Researcher: The target is tRNA 2-thiouridine synthesizing protein A (TusA) from Nitrososphaerota: MNFFLKIDQSLDVKGLVCPIPVLKTKQFISKMESGQVLEISATDPASKEDIPAWANRVGHEIIEVKEEDNHLKFILRKK

The starting nanobody, numbered sequentially along its chain, is: QLQLVESGGGLVQPGGSLRLSCEASGFTVSTSAMYWYRQAPGKQRELVATITSAGYIRYADSVKGRFTISRDNAKNTVYLQMNSLRPEDTAIYYCAKLDIESGIIYIYWGKGTPVTVSS

Computed backbone of the complex, before any changes:
């Protein structure tokens, strides 16, 4: 049986630089309910390591980290 | 046609090791988010290890330091190296692939490979 999840919210932090992408992600996800799924788009190369490191430290599920075209995409599920 | 075939399960003594394999067809593992899950009898299926499309790796706390996820792009295969096995690691282990289309996340499951850790 194939399970699926809906992306509940999307956050665009393209064009922003360290530390802003991770700070805005932290602020945004704090308003979400447990179990909800957040898609994040970023362009700063530092975000490739910073966002997963933060998410892992606080316990959010890292569903996907992907490089698309000219930006980074992250899919997180709030603990 | 997308397929995931797990192998390498079996009976092993506590403290032993096993390497699970997940051979994929119909898609490319090197550019996909791949997961290992397990389900013990009478329990819910739980996440064990993740390797994302960009290569980010994460483990469940219960297996950190003992299990290692990896992939071999030439063989289109994902591995789970399991060391220092414990009776509580007994479960059916499932390989899974994540796909994202139009804001919906799909998870495709393999058939599973049983692992028993017992004296």
């Amino acid at each position: 049986m194939n399970f699926f999840l809906k992306i509940d919210q999307s956050l665009d932090v393209k064009g922003l630089v360290c530390p802003i992408p991770v700070l805005k992600t932290k602020q945004f996800i704090s308003k979400m309910e447990s179990g909800q799924v957040l898609e994040i788009s970023a362009t700063d190369p530092a975000s490739k390591e910073d966002i997963p490191a933060w998410a892992n430290r606080v316990g959010h599920e890292i569903i996907e980290v992907k490089e698309e075209d000219n930006h980074l995409k992250f899919i997180l599920r709030k603990k | 046609q997308l397929q995931l075939v797990e192998s390498g399960g079996g009976l092993v003594q506590p403290g032993g090791s096993l390497r699970l394999s997940c051979e994929a067809s119909g898609f490319t593992v090197s550019t996909s988010a791949m997961y290992w899950y397990r389900q013990a009898p009478g329990k819910q299926r739980e996440l064990v290890a993740t390797i994302t499309s960009a290569g980010y790796i994460r483990y469940a706390d219960s297996v950190k330091g003992r299990f290692t996820i990896s992939r071999d792009n030439a063989k289109n295969t994902v591995y789970l190296q399991m060391n220092s096995l414990r009776p509580e690691d007994t479960a059916i282990y499932y390989c899974a692939k994540l796909d994202i289309e139009s804001g919906i996340i799909y998870i495709y499951w393999g058939k599973g490979t049983p692992v028993t850790v017992s004296s």

Modeller: All structures and binding outcomes here are computed predictions, not laboratory measurements.

Researcher: After G103R, does the nanobody bind more or less avidly?

Modeller: Far more avidly, the prediction suggests. In CDR3, glycine already makes a backbone hydrogen bond with target I7. Arginine keeps it, adds another to that backbone and packs against I7, probably anchoring the loop better. This candidate becomes the template, the design that further changes build on.

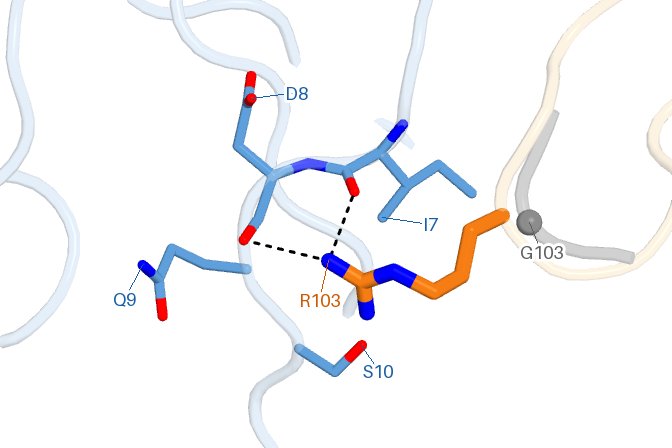
G103R beside target I7, D8, Q9 and S10, with the old residue gray, the new one orange and the target blue. Throughout, dashed lines are the polar contacts of just the one model drawn; the text follows the consensus of the predictions, so the two can differ.

Researcher: Does T31S/D99S gain or lose affinity?

Modeller: It gains predicted affinity, and both changes join the template. The contacts don't explain why. Neither old residue touches the target steadily; S31 in CDR1 only grazes target K66, and S99 in CDR3 still has no lasting contact. Elsewhere, binder Y108 picks up target M1.

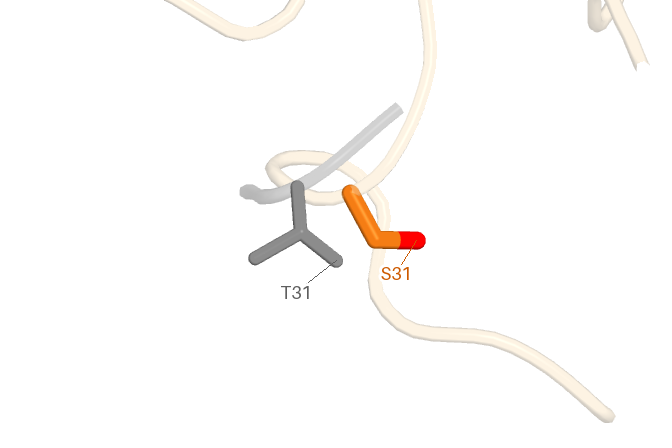
T31S, with no target residue near enough to draw.

Researcher: How does L98N affect the bound state?

Modeller: It is predicted to be strongly destabilised. L98 in CDR3 rests against target F4, I63 and E64, whereas asparagine only brushes the last two. A polar amide seems a poor match for this largely hydrophobic patch.

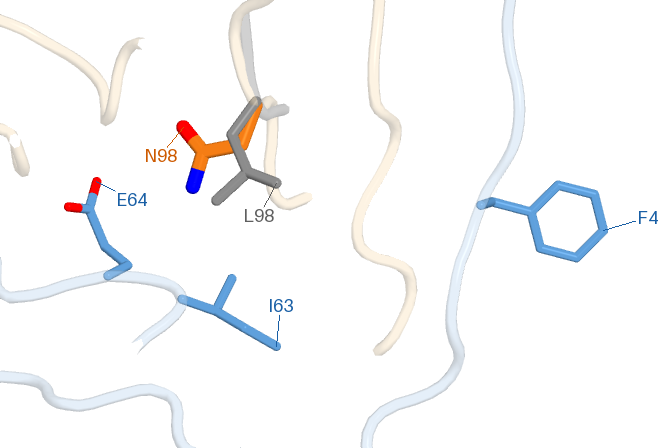
L98N with target F4, I63 and E64.

Researcher: Would T52Y/I104V lose grip on the target?

Modeller: Yes, its modelled grip loosens. In CDR2, tyrosine extends threonine's contacts with target E64 and V65 to I62 and I63, but binder S53 loses a hydrogen bond to E64. In CDR3, position 104 trades target F3 and K6 for F4. The ring may displace its neighbours, though either change could be responsible.

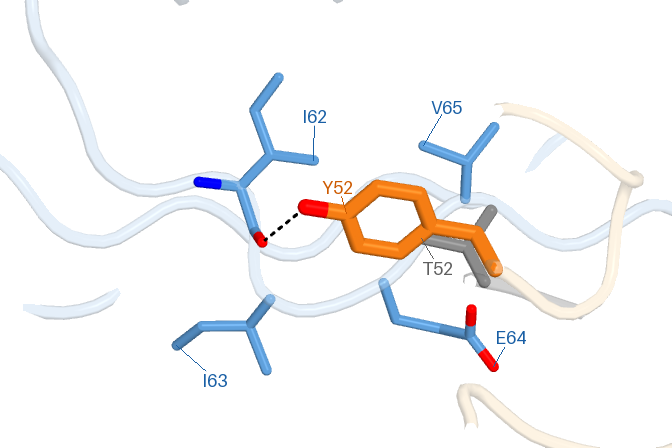
T52Y with target I62, I63, E64 and V65.

Researcher: Is binding more or less avid after I105F?

Modeller: Much less avid, by prediction. Isoleucine in this CDR3 position pairs its backbone with target F4 and L5. Phenylalanine reaches further, to target V37, I63 and I75, but loses the F4 bond. Accommodating the ring probably pulls the paired strands out of line.

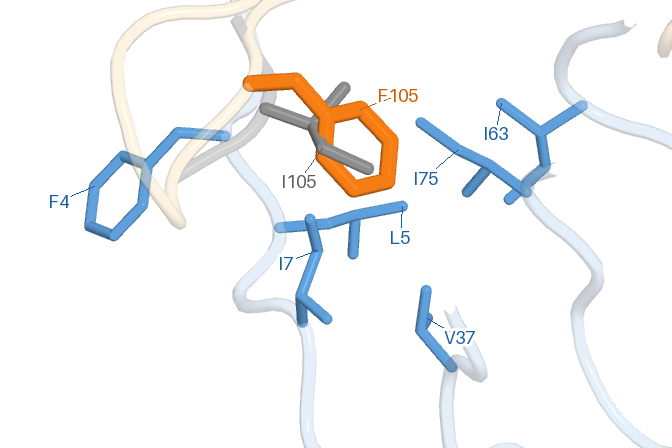
I105F among target F4, L5, I7, V37, I63 and I75.

Researcher: Tell me whether S31L/S53R gains or loses affinity.

Modeller: Computed affinity falls sharply. S31 only skims target K66, but S53 in CDR2 hydrogen-bonds to target E64 and V65, making it the likelier sensitive site. The candidate cannot be placed reliably, so its new contacts are unknown.

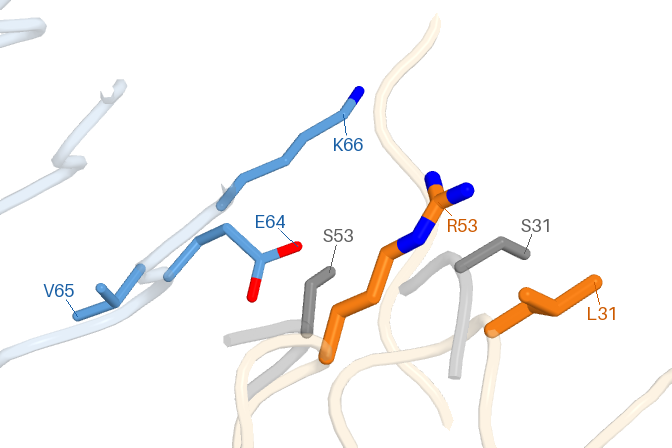
S53R and S31L with target E64, V65 and K66.

Researcher: What does A33R/Y106R do to the bound state?

Modeller: It greatly destabilises the predicted complex, leaving no trustworthy arrangement. In the template, the backbone of A33 in CDR1 bonds to target E64, and Y106 in CDR3 covers target M1, N2 and F3. Crowding at 33 or lost aromatic packing at 106 could each contribute.

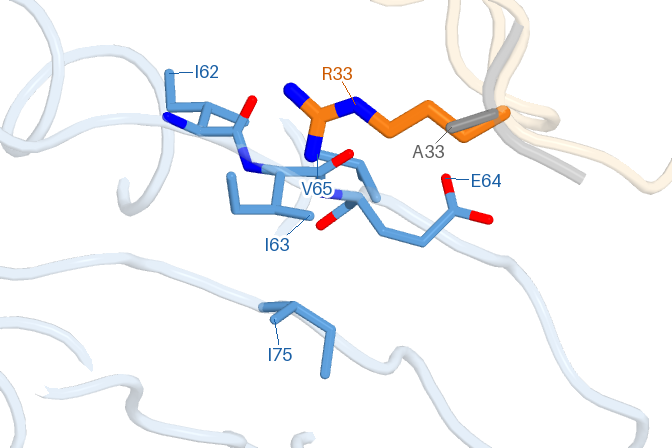
A33R, laid onto the template's pose, with target I62, I63, E64, V65 and I75.

Researcher: If S31D were made, would its grip loosen?

Modeller: No, its expected grip stays about the same. Serine's glancing contact with target K66 becomes a hydrogen bond from the aspartate's backbone, but no salt bridge appears, so the charge seems to add little. The template keeps S31.

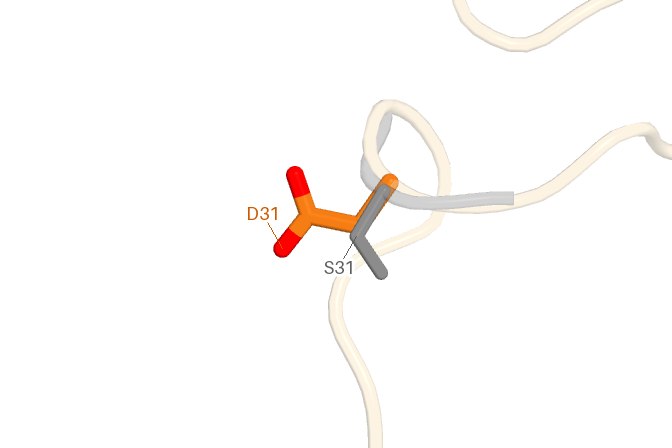
S31D, with no target residue within drawing distance.

Researcher: After S53F, is binding more or less avid?

Modeller: Far less avid in the prediction, with no dependable binding geometry. Phenylalanine lacks the hydroxyl that serine offers target E64, and its ring is probably too large where the two backbones meet.

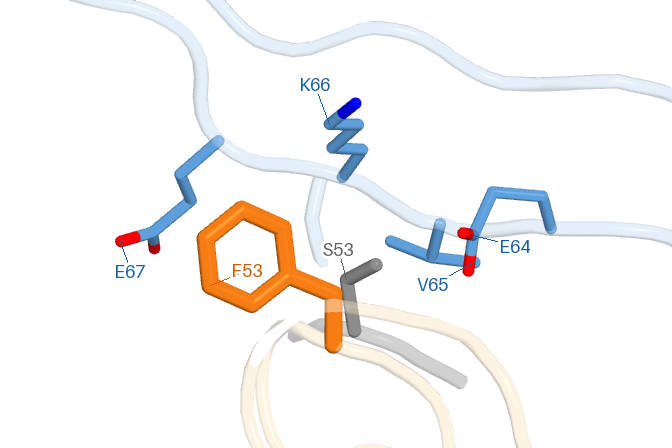
S53F with target E64, V65, K66 and E67.

Researcher: Does affinity rise or fall with E101D/Y108A?

Modeller: Predicted affinity falls. Neither acid at CDR3 position 101 holds a steady contact, while alanine at 108 gives up tyrosine's packing against target M1. Binder I105 also loses its backbone bond to target F4. The missing ring is the likelier cause, though no candidate isolates it.

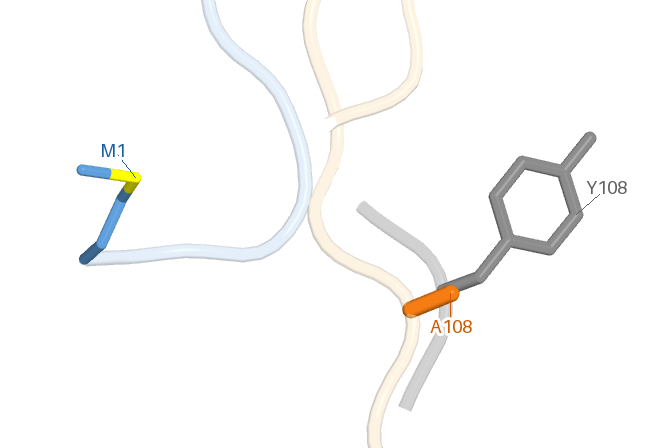
Y108A with target M1.

Researcher: How would you characterise the impact of S53Y on the bound state?

Modeller: The modelled complex is severely destabilised, and its geometry is uncertain. Tyrosine has a hydroxyl, but presumably holds it too far out to replace serine's bond to target E64, while bringing the same bulk as phenylalanine.

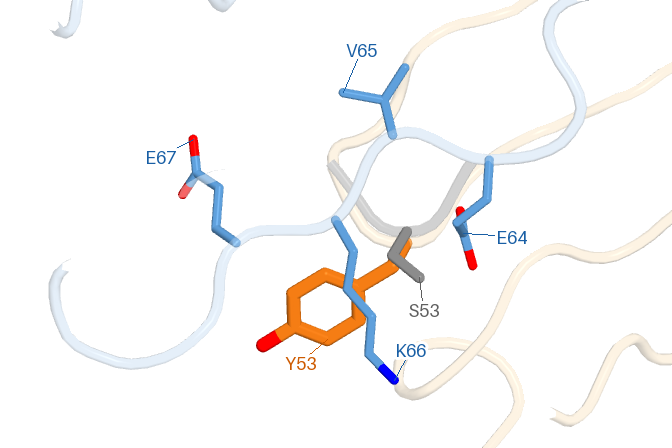
S53Y with target E64, V65, K66 and E67.

Researcher: Would S32G/L98E lose grip?

Modeller: Yes, its predicted grip loosens greatly. Position 32 in CDR1 just grazes target E64 either way. Glutamate at 98 abandons leucine's packing and puts a negative charge near that same acid. Together with L98N, this suggests that 98 needs a hydrophobic side chain, although glycine's flexibility may also matter.

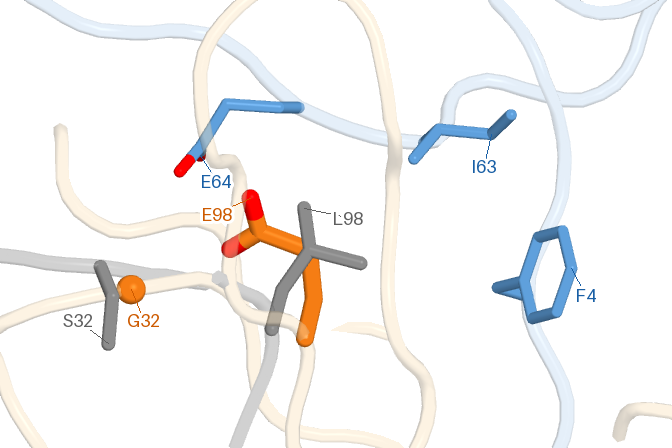
L98E and S32G with target F4, I63 and E64.

Researcher: Does S53D bind more or less avidly?

Modeller: Much less avidly, as modelled. Aspartate keeps serine's backbone bonds and gains a salt bridge to target K66 and a bond to the backbone of target E67. However, the side-chain bond to target E64 gives way to neighbouring negative charges, which apparently outweighs those gains.

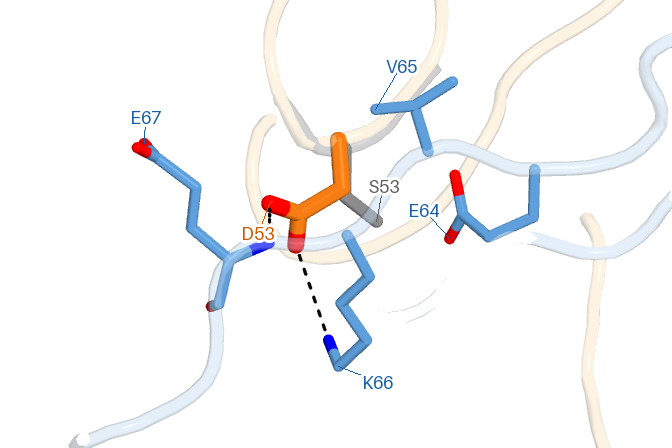
S53D with target E64, V65, K66 and E67.

Researcher: Is affinity gained or lost with Y56V/R103I?

Modeller: A great deal of predicted affinity is lost, and no reliable placement emerges. Y56 in CDR2 lies against target P52, I62 and V65, while R103 hydrogen-bonds to target I7 and S10. Valine offers less surface and isoleucine's side chain cannot hydrogen-bond, so both sites may suffer.

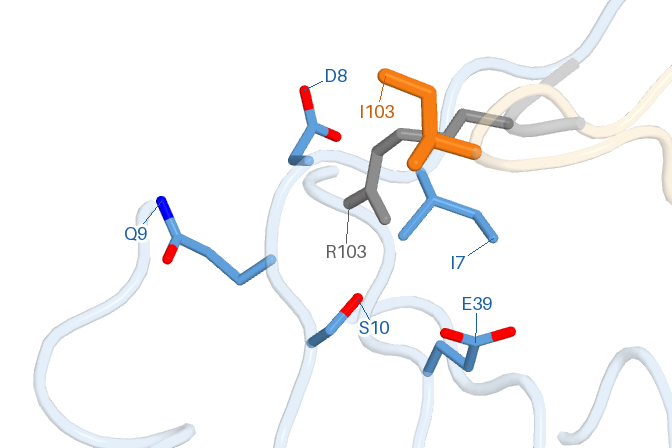
R103I with target I7, D8, Q9, S10 and E39.

Researcher: What is the effect of A54V/I105L on the bound state?

Modeller: It is stabilised in the prediction, and both changes enter the template. In CDR2, valine keeps alanine's contacts with target V65 and K66 and adds K48 and E67. Leucine at 105 reaches target I63 and I75 while, unlike phenylalanine, preserving backbone bonds to both F4 and L5. Each plausibly fills spare room, but their contributions cannot be separated.

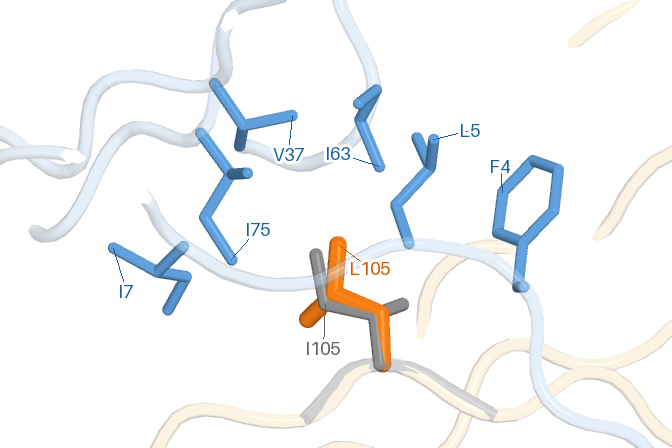
I105L among target F4, L5, I7, V37, I63 and I75.

Researcher: If T52V/Y106E were made, would it lose grip?

Modeller: Yes, its grip is expected to loosen. Valine touches target E64 and V65 just as threonine does. Glutamate exchanges tyrosine's contacts with target M1, N2 and F3 for F4 alone, and binder L105 loses its backbone bond to F4. That points towards Y106E without proving it.

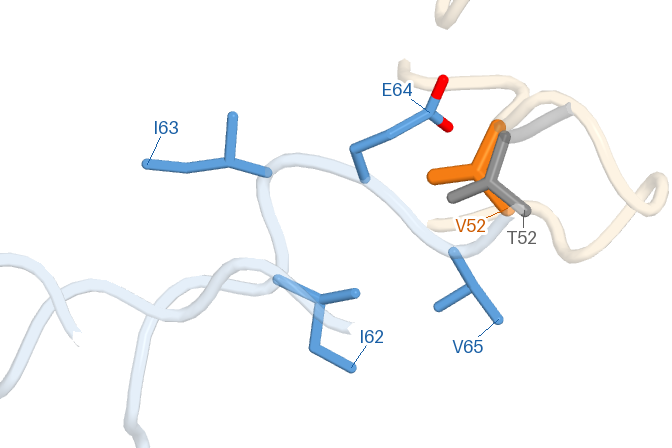
T52V with target I62, I63, E64 and V65.

Researcher: After Y56W/R58Y, is binding more or less avid?

Modeller: Apparently neither; predicted binding looks about the same, so the template stands. In CDR2, tryptophan retains tyrosine's packing against target P52 and I62 and adds N56. Tyrosine at 58 loses arginine's hydrogen bond to target N56 and hardly reaches it. A gain and a loss may cancel.

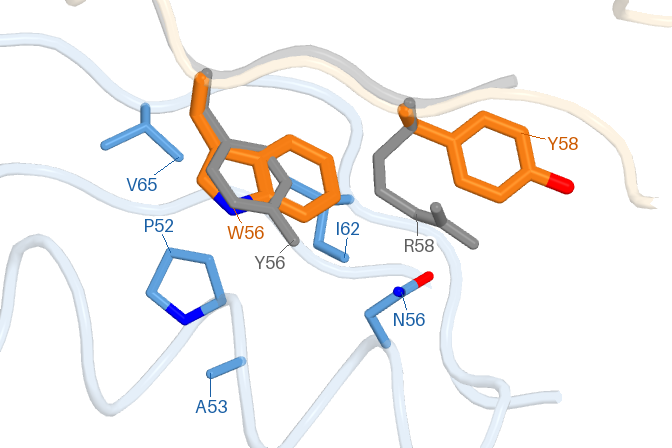
Y56W and R58Y with target P52, A53, N56, I62 and V65.

Researcher: Which candidate is best overall?

Modeller: The one carrying T31S/A54V/D99S/G103R/I105L, which has a confidently modelled interface and is predicted to bind far better than the start: QLQLVESGGGLVQPGGSLRLSCEASGFTVSSSAMYWYRQAPGKQRELVATITSVGYIRYADSVKGRFTISRDNAKNTVYLQMNSLRPEDTAIYYCAKLSIESRILYIYWGKGTPVTVSS

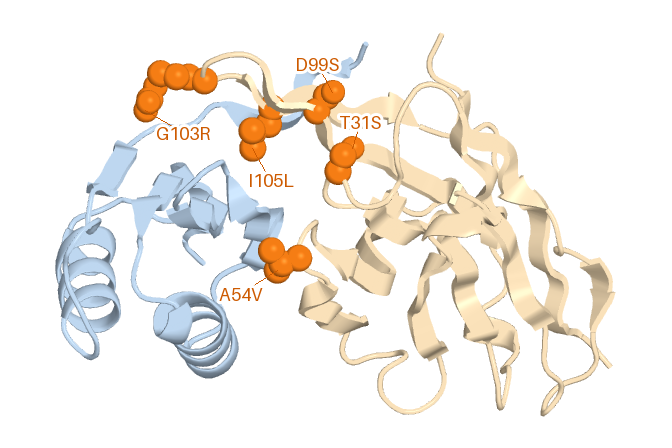
The whole final complex, with the target pale blue, the binder pale orange and side chains that differ from the start as orange spheres.

Researcher: What does this target want from a binder?

Modeller: The predictions favour backbone pairing along two stretches: CDR3 against target N2 to I7, and CDR2 against target E64 and V65. Side chains seem to do best when they add contacts without disturbing that pairing.

In the binder's CDR3, that means hydrophobic leucine at 98, hydrogen-bonding arginine at 103 and an aliphatic residue at 105. Paired changes also suggest keeping the tyrosines at 106 and 108 over the target's N-terminus. In CDR2, the predictions favour small, neutral serine at 53 and, less certainly, threonine at 52, valine at 54 and an aromatic ring at 56.

They disfavour bulk at binder position 53, phenylalanine at 105 and polar replacements at 98, as well as acids at 53 or 98, where they face target E64.